# Binding a helical face of a Nostoc DUF5082 protein

The surface covered by the binder is a largely helical face of a DUF5082 domain-containing protein from Nostoc. It combines a patch of valine, phenylalanine and leucine with a stretch where lysines and arginines lie among aliphatic side chains. A 64-residue minibinder lays two helices across it.

Target sequence: MTSIIISRLTNVDNIRNNRLRELEETQVDLDSVRTFLKFKKEFEIDKNEVKWKRYLEARKDYILCKRKLQDASIGSIAERLEKLNGDLESGIANLKKELAKLENTITVLQTIERVIGIVSRIVLLAR

Starting binder sequence: SIVKELEKKVRDQSDNFYIKLDELKQRNAGAGGEVQQAVDQMEQRFLKAQDAKMELLAKIAAAQ

A model of the two together, with the target as the first chain:
């Protein structure tokens, strides 16, 4: 294996670890009491069971896609991670921003789901 | 803070549960409806427990 290939895979693995750290940090806010209460209080008012279940599903899918990114062999995901890294980094940053504002629960859900979608494309979780 | 520590415990429990539940679902892919119903019941019981923990944490946070 050439030094260029080894250096590229090492760099891509560093990228993965940085995105995993960001996903972990963002999960603190996603699963916080503050965020839970925003969705729960809205559910108590609007009785929108579909939106409430969508939030619970998003929390589950976030856990699973994060684990799949962590566990994937770096060689198997390297090209897709390189192509999607910018979108993933921007998606996580936007999710952090929306969780900090916590103004619109539909916007928060869409932003969570976008991050999940990008990670899923990297690791082919749709399988 | 105690609330942040307890949030972490609840989050760690959820991470572990869903990772293991996904593994169980994969091992039992194609299994009959009784297995799928048992898996769904496990998930619903877990969700109820985690919701109750989060509601309790919310009360503790409000008291601080």

All structures and binding changes here are computed predictions, not measurements. Each trial edits the template, meaning the best design so far, and is compared with it.

## The middle of each helix

The first trial, Ser14Ile, replaces a serine on the binder's first helix that grazes target Ile63. Should it be adopted, the target is predicted to be held far more weakly. The isoleucine meets target Arg59, while binder Asp15 loses its salt bridge to target Lys66. A bulkier side chain may disturb the neighbouring fit.

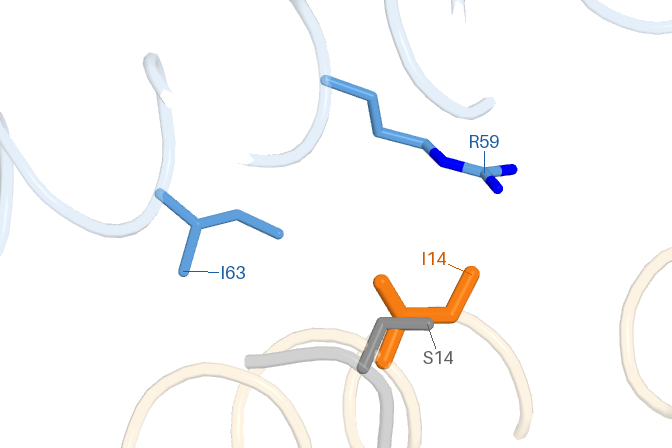
Ser14Ile, with the old side chain in gray, the new one in orange and target Arg59 and Ile63 in blue. Only one of the repeated predictions is pictured each time, with dashes for its possible hydrogen bonds; the text follows the consensus of the predictions, so the two can differ.

Met54Ser shortens a second-helix residue that rests on target Val33 and Phe36. This binder is expected to bind far less avidly than the template. Serine keeps only the Phe36 contact, and is probably too small and polar to cover the hydrophobic patch.

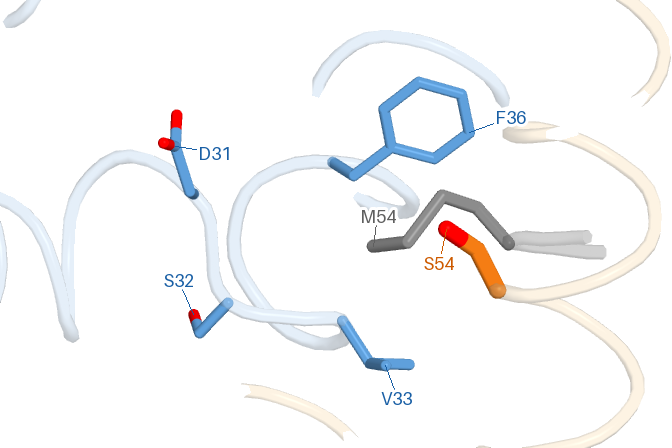
Met54Ser beside target Val33 and Phe36.

Tyr18Glu, Ile19Glu and Met54His come together. Binder Tyr18 lies against target Lys60 and Ile63, Ile19 against Arg67, and Met54 against the patch. Set against the template, the variant's modelled binding is far inferior. No reliable placement emerges, perhaps because both helices give up nonpolar surface.

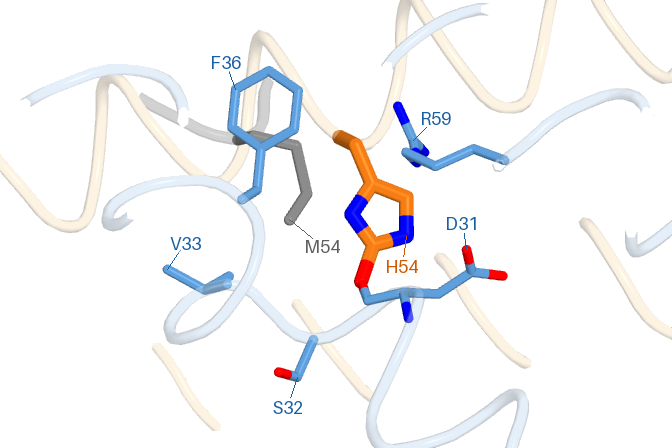
Met54His near target Val33, Phe36 and Arg59.

## Charged residues along the interface

Asp22Phe replaces an aspartate that touches target Leu64 and forms a salt bridge with Lys68. Put simply, the binder is predicted to stick less tightly. The ring reaches both residues, but its packing apparently does not repay the lost charge pair.

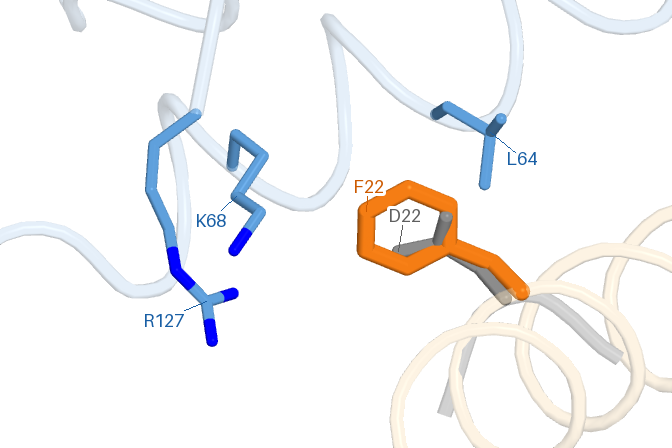
Asp22Phe with target Leu64 and Lys68.

The next trial combines Glu7Ser, Asp15Glu and Asp22Leu. Binder Glu7 touches target Ser32 and hydrogen-bonds to the Val33 backbone, Asp15 engages Gln27, Ile63 and Lys66, and Asp22 pairs with Lys68. The computed verdict is far worse. The binder cannot be placed with confidence; lost polar anchors may be responsible, though no edit is isolated.

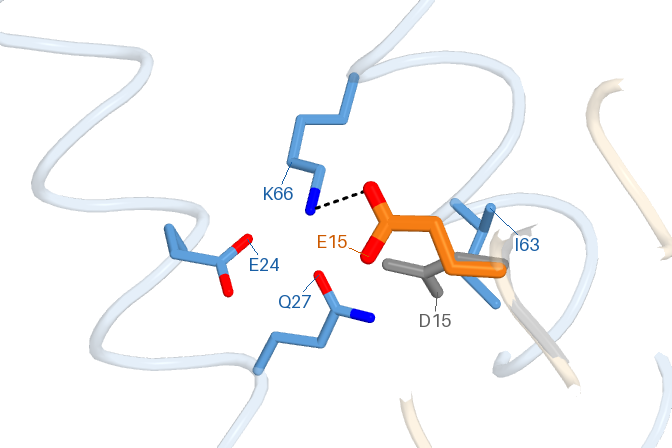
Asp15Glu among target Glu24, Gln27, Ile63 and Lys66.

Asp15Val, Met54Val and Glu55Phe alter the binder's salt-bridge partners for target Lys66 and Lys40, along with the methionine on the patch. Should they be adopted, the expected hold on the target is much weaker. The modelled arrangement is uncertain, but removing acids that face lysines is a plausible cost.

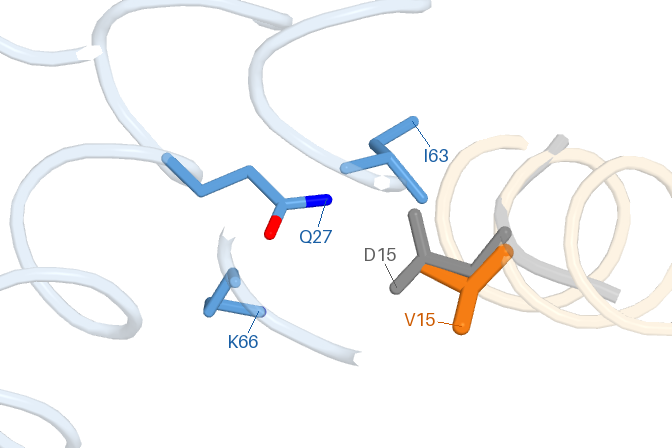
Asp15Val with target Gln27, Ile63 and Lys66.

Glu7Leu, Asp22Ser and Met54Leu change the residues that meet the target's Val33 backbone, Lys68 and hydrophobic patch, respectively. This binder is predicted to bind far less avidly than the template, and its position is unresolved. Leucine's side chain cannot hydrogen-bond and serine carries no charge, either of which could matter.

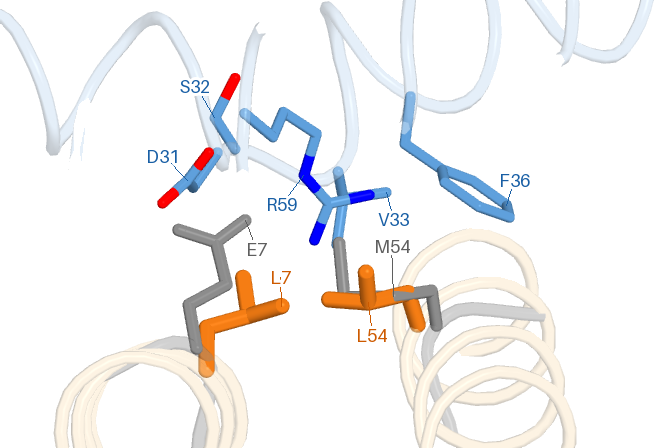
Met54Leu and Glu7Leu, overlaid on the template's pose, near target Ser32, Val33 and Phe36.

Glu43Thr replaces the second-helix glutamate paired with target Lys60. Compared with the template, its computed binding is far inferior. Threonine makes no lasting contact, which suggests that a long acidic side chain is useful near this basic stretch.

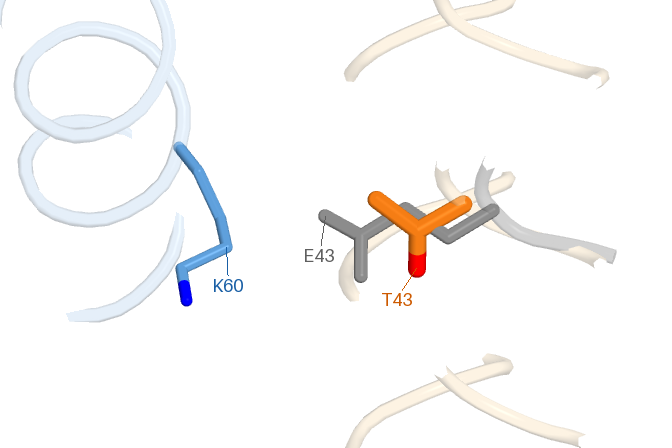
Glu43Thr opposite target Lys60.

Glu7Lys, Arg11Ala and Tyr18Phe all fall on the first helix. Binder Glu7 meets target Ser32 and Val33, Arg11 lies along Gln27, Val28 and Asp31, and Tyr18 covers Lys60 and Ile63. In short, the binder is expected to stick much less tightly. Without a dependable structure, the charge reversal, truncation and lost hydroxyl all remain possible causes. The starting design is still the template.

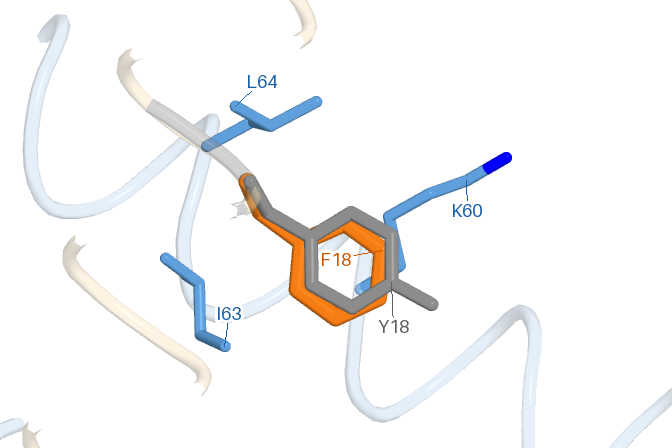
Tyr18Phe, overlaid on the template's pose, with target Lys60, Ile63 and Leu64.

## The second helix and the hydrophobic patch

Leu47Pro changes a residue resting on target Leu56. The prediction is better binding, and the variant becomes the template. Proline keeps that contact. Binder Asp51 gains a salt bridge to target Arg59, Ile19 reaches Ile63 and Met54 reaches Ser32, while binder Leu57 draws away from Val33. Proline usually strains a helix, so the benefit may come from a small repositioning; its own contact does not explain it.

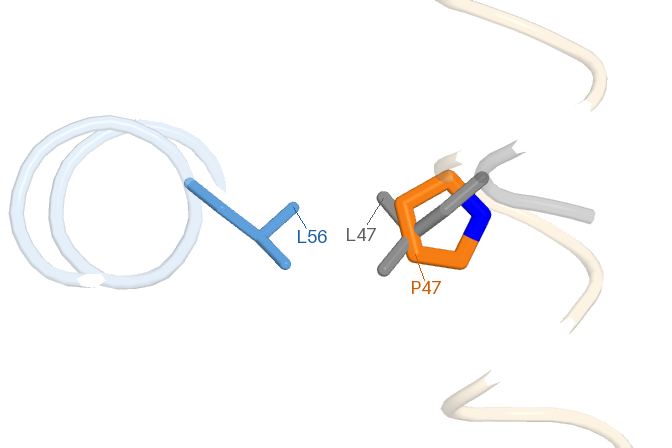
Leu47Pro beside target Leu56.

Met54Phe puts a ring where methionine now touches target Ser32, Val33 and Phe36. Should it be adopted, the target is predicted to be held more weakly. Phenylalanine keeps these partners and adds Asp31, binder Arg11 bonds to the Asp31 backbone, and binder Leu57 regains Val33. Added contacts do not explain a loss, although a rigid ring may fit less comfortably than an aliphatic chain.

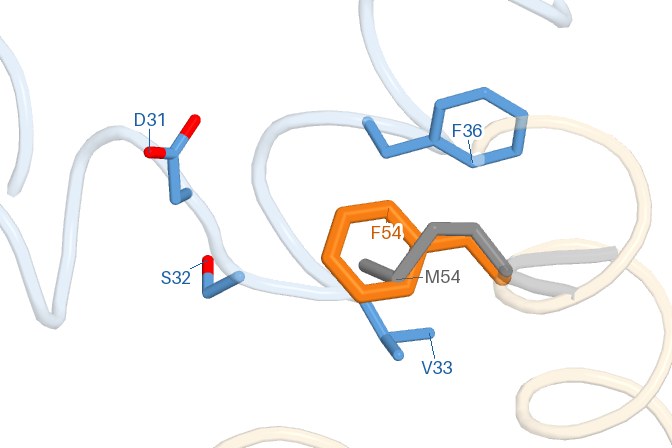
Met54Phe with target Asp31, Ser32, Val33 and Phe36.

Leu57Ile reshapes a side chain that only brushes target Val33. This binder is expected to bind more avidly than the template, and the edit is carried forward. Isoleucine settles against Val33, probably because branching nearer the backbone suits the gap.

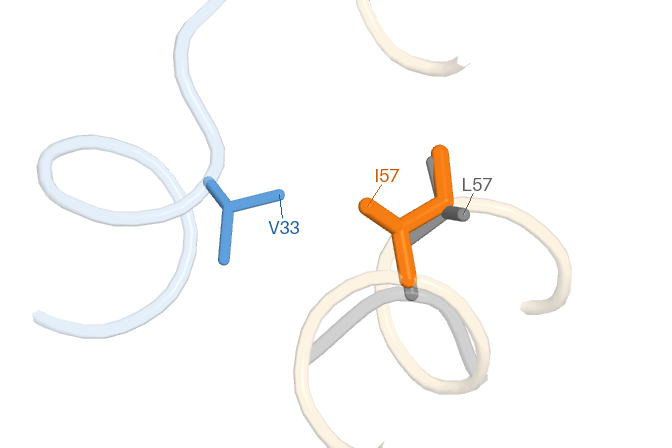
Leu57Ile next to target Val33.

Glu55Arg, Ile57Arg and Ala58Val are tried together. Binder Glu55 touches target Phe36 and pairs with Lys40, Ile57 meets Val33, and Ala58 meets Leu37. Against the template, modelled binding is far inferior, with no trustworthy placement. Positive charge beside Val33 or crowding at Leu37 could contribute, but the edits cannot be separated.

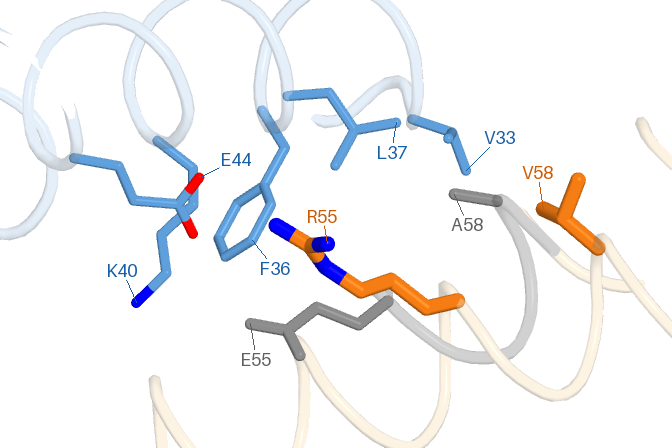
Glu55Arg and Ala58Val near target Phe36, Leu37 and Lys40.

Asp15Asn and Gln50Leu accompany the reversion Pro47Leu. Binder Asp15 engages target Gln27, Ile63 and Lys66 but lies near the acidic Asp31; Pro47 touches Leu56, and Gln50 has no stable partner. Put simply, the binder is predicted to stick more tightly, and all three edits enter the template.

Binder Asn15 keeps Gln27 and Ile63, shedding both the repulsion and the salt bridge. Leu47 still meets target Leu56, Leu50 reaches Phe36 and Arg59, and Ser14 hydrogen-bonds to Arg59. Binder Asp51 trades Phe36 and Arg59 for Lys40, while Glu43 loses Lys60 and approaches target Glu57, so that bridge appears dispensable here. New nonpolar packing and relief near Asp31 may outweigh the losses, though no single edit can be credited.

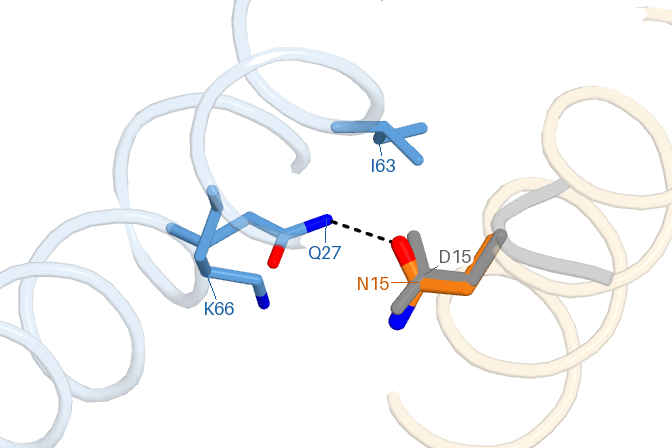
Asp15Asn with target Gln27, Ile63 and Lys66.

## The patch and its surroundings

Glu23Arg, Met54Val and Glu55Arg change residues that respectively skim target Arg67, cover Val33 and Phe36, and pair with Lys40 near Glu44. The computed verdict is no appreciable difference, and the template stays. Valine keeps the patch contacts and adds target Leu37, while both arginines face positive charges. The effects may cancel, or each may be small.

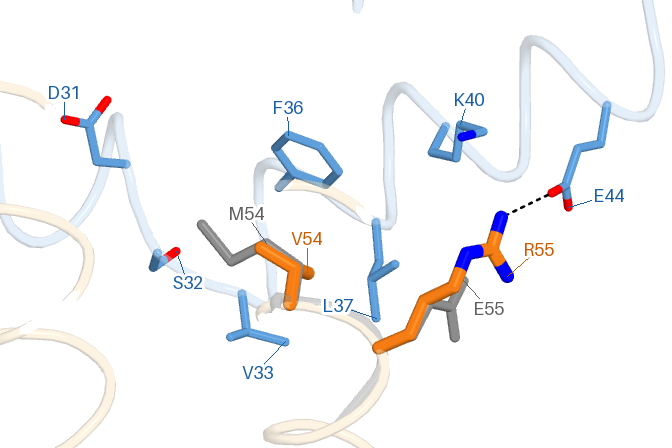
Met54Val and Glu55Arg with target Val33, Phe36, Leu37, Lys40 and Glu44.

Glu7Tyr, Ser14Phe and Tyr18Trp enlarge the first helix's side chains. Binder Glu7 meets target Ser32 and Val33, Ser14 bonds to Arg59, and Tyr18 covers Lys60 and Ile63. Should they be adopted, the predicted hold is far weaker. The binder shifts: Tyr7 gains hydrogen bonds to target Arg59 and the Asp31 backbone, but Phe14 scarcely reaches Arg59 and Trp18 loses Ile63. Binder Arg11 and Asn15 both leave target Gln27, suggesting that the added bulk displaces the helix.

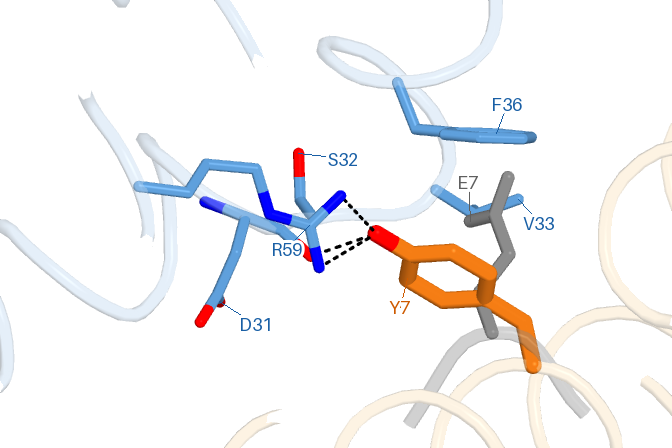
Glu7Tyr near target Asp31, Val33, Phe36 and Arg59, with the old binder overlaid on the new pose.

Leu50Phe enlarges the residue lying against target Phe36 and Arg59. This binder is expected to bind about as avidly as the template, which is retained. The ring keeps both partners, and binder Glu43 regains target Lys60, which also lies near binder Lys25. Leucine apparently supplies enough nonpolar surface already.

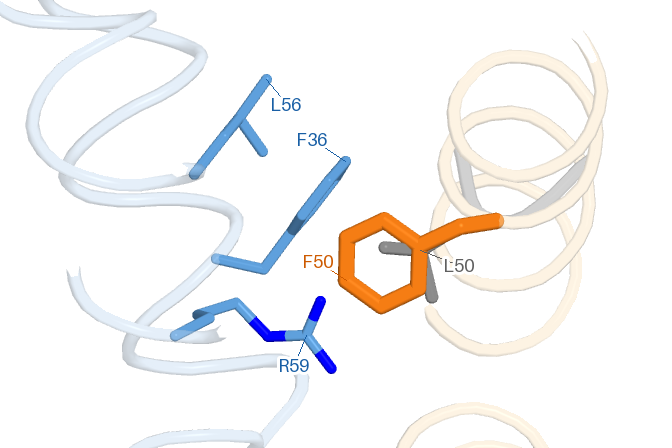
Leu50Phe among target Phe36, Leu56 and Arg59.

Ala58Gly removes a methyl group that now only grazes target Val33 and Leu37. Set against the template, its modelled binding is essentially indistinguishable, and the edit is not kept. Glycine makes the same marginal contacts, so the methyl probably contributes little.

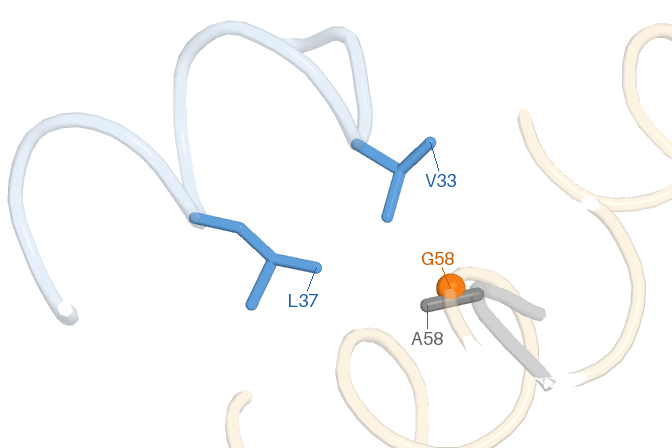
Ala58Gly beside target Val33 and Leu37.

## The interface as a whole

The best design carries Asp15Asn, Gln50Leu and Leu57Ile. It is predicted to bind far better than the starting design, with a confidently modelled interface.

Final binder sequence: SIVKELEKKVRDQSNNFYIKLDELKQRNAGAGGEVQQAVDQMEQRFLKALDAKMELIAKIAAAQ

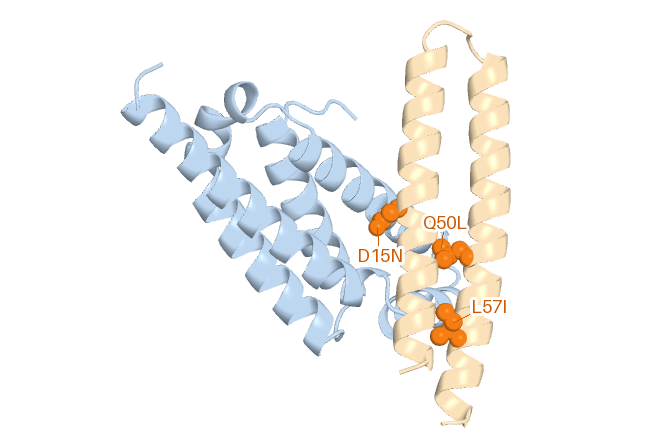
The final complex, with the target in pale blue, the binder in pale orange and side chains that differ from the start as orange spheres.

The predictions favor nonpolar cover for target Val33 and Phe36 from the binder's second helix: leucine or phenylalanine at position 50, methionine at 54 and isoleucine at 57. Valine at 54 is tolerated in one combination, whereas serine and phenylalanine are disfavored. Leucine or proline at 47 meets target Leu56, and alanine or glycine serves at 58. Binder Asp51 and Glu55 pair with target Lys40, and glutamate is preferred to threonine at 43, although its salt bridge comes and goes.

On the first helix, the predictions favor Glu7 for the target's Val33 backbone, a small Ser14 for Arg59, a neutral Asn15 for Gln27 and an acidic Asp22 for Lys68, with binder Arg11, Tyr18 and Ile19 providing packing. Of these positions, only 14 and 22 are tested alone. The changes to avoid are added bulk at 14, a ring in place of the acid at 22, and the removal of several anchoring side chains at once.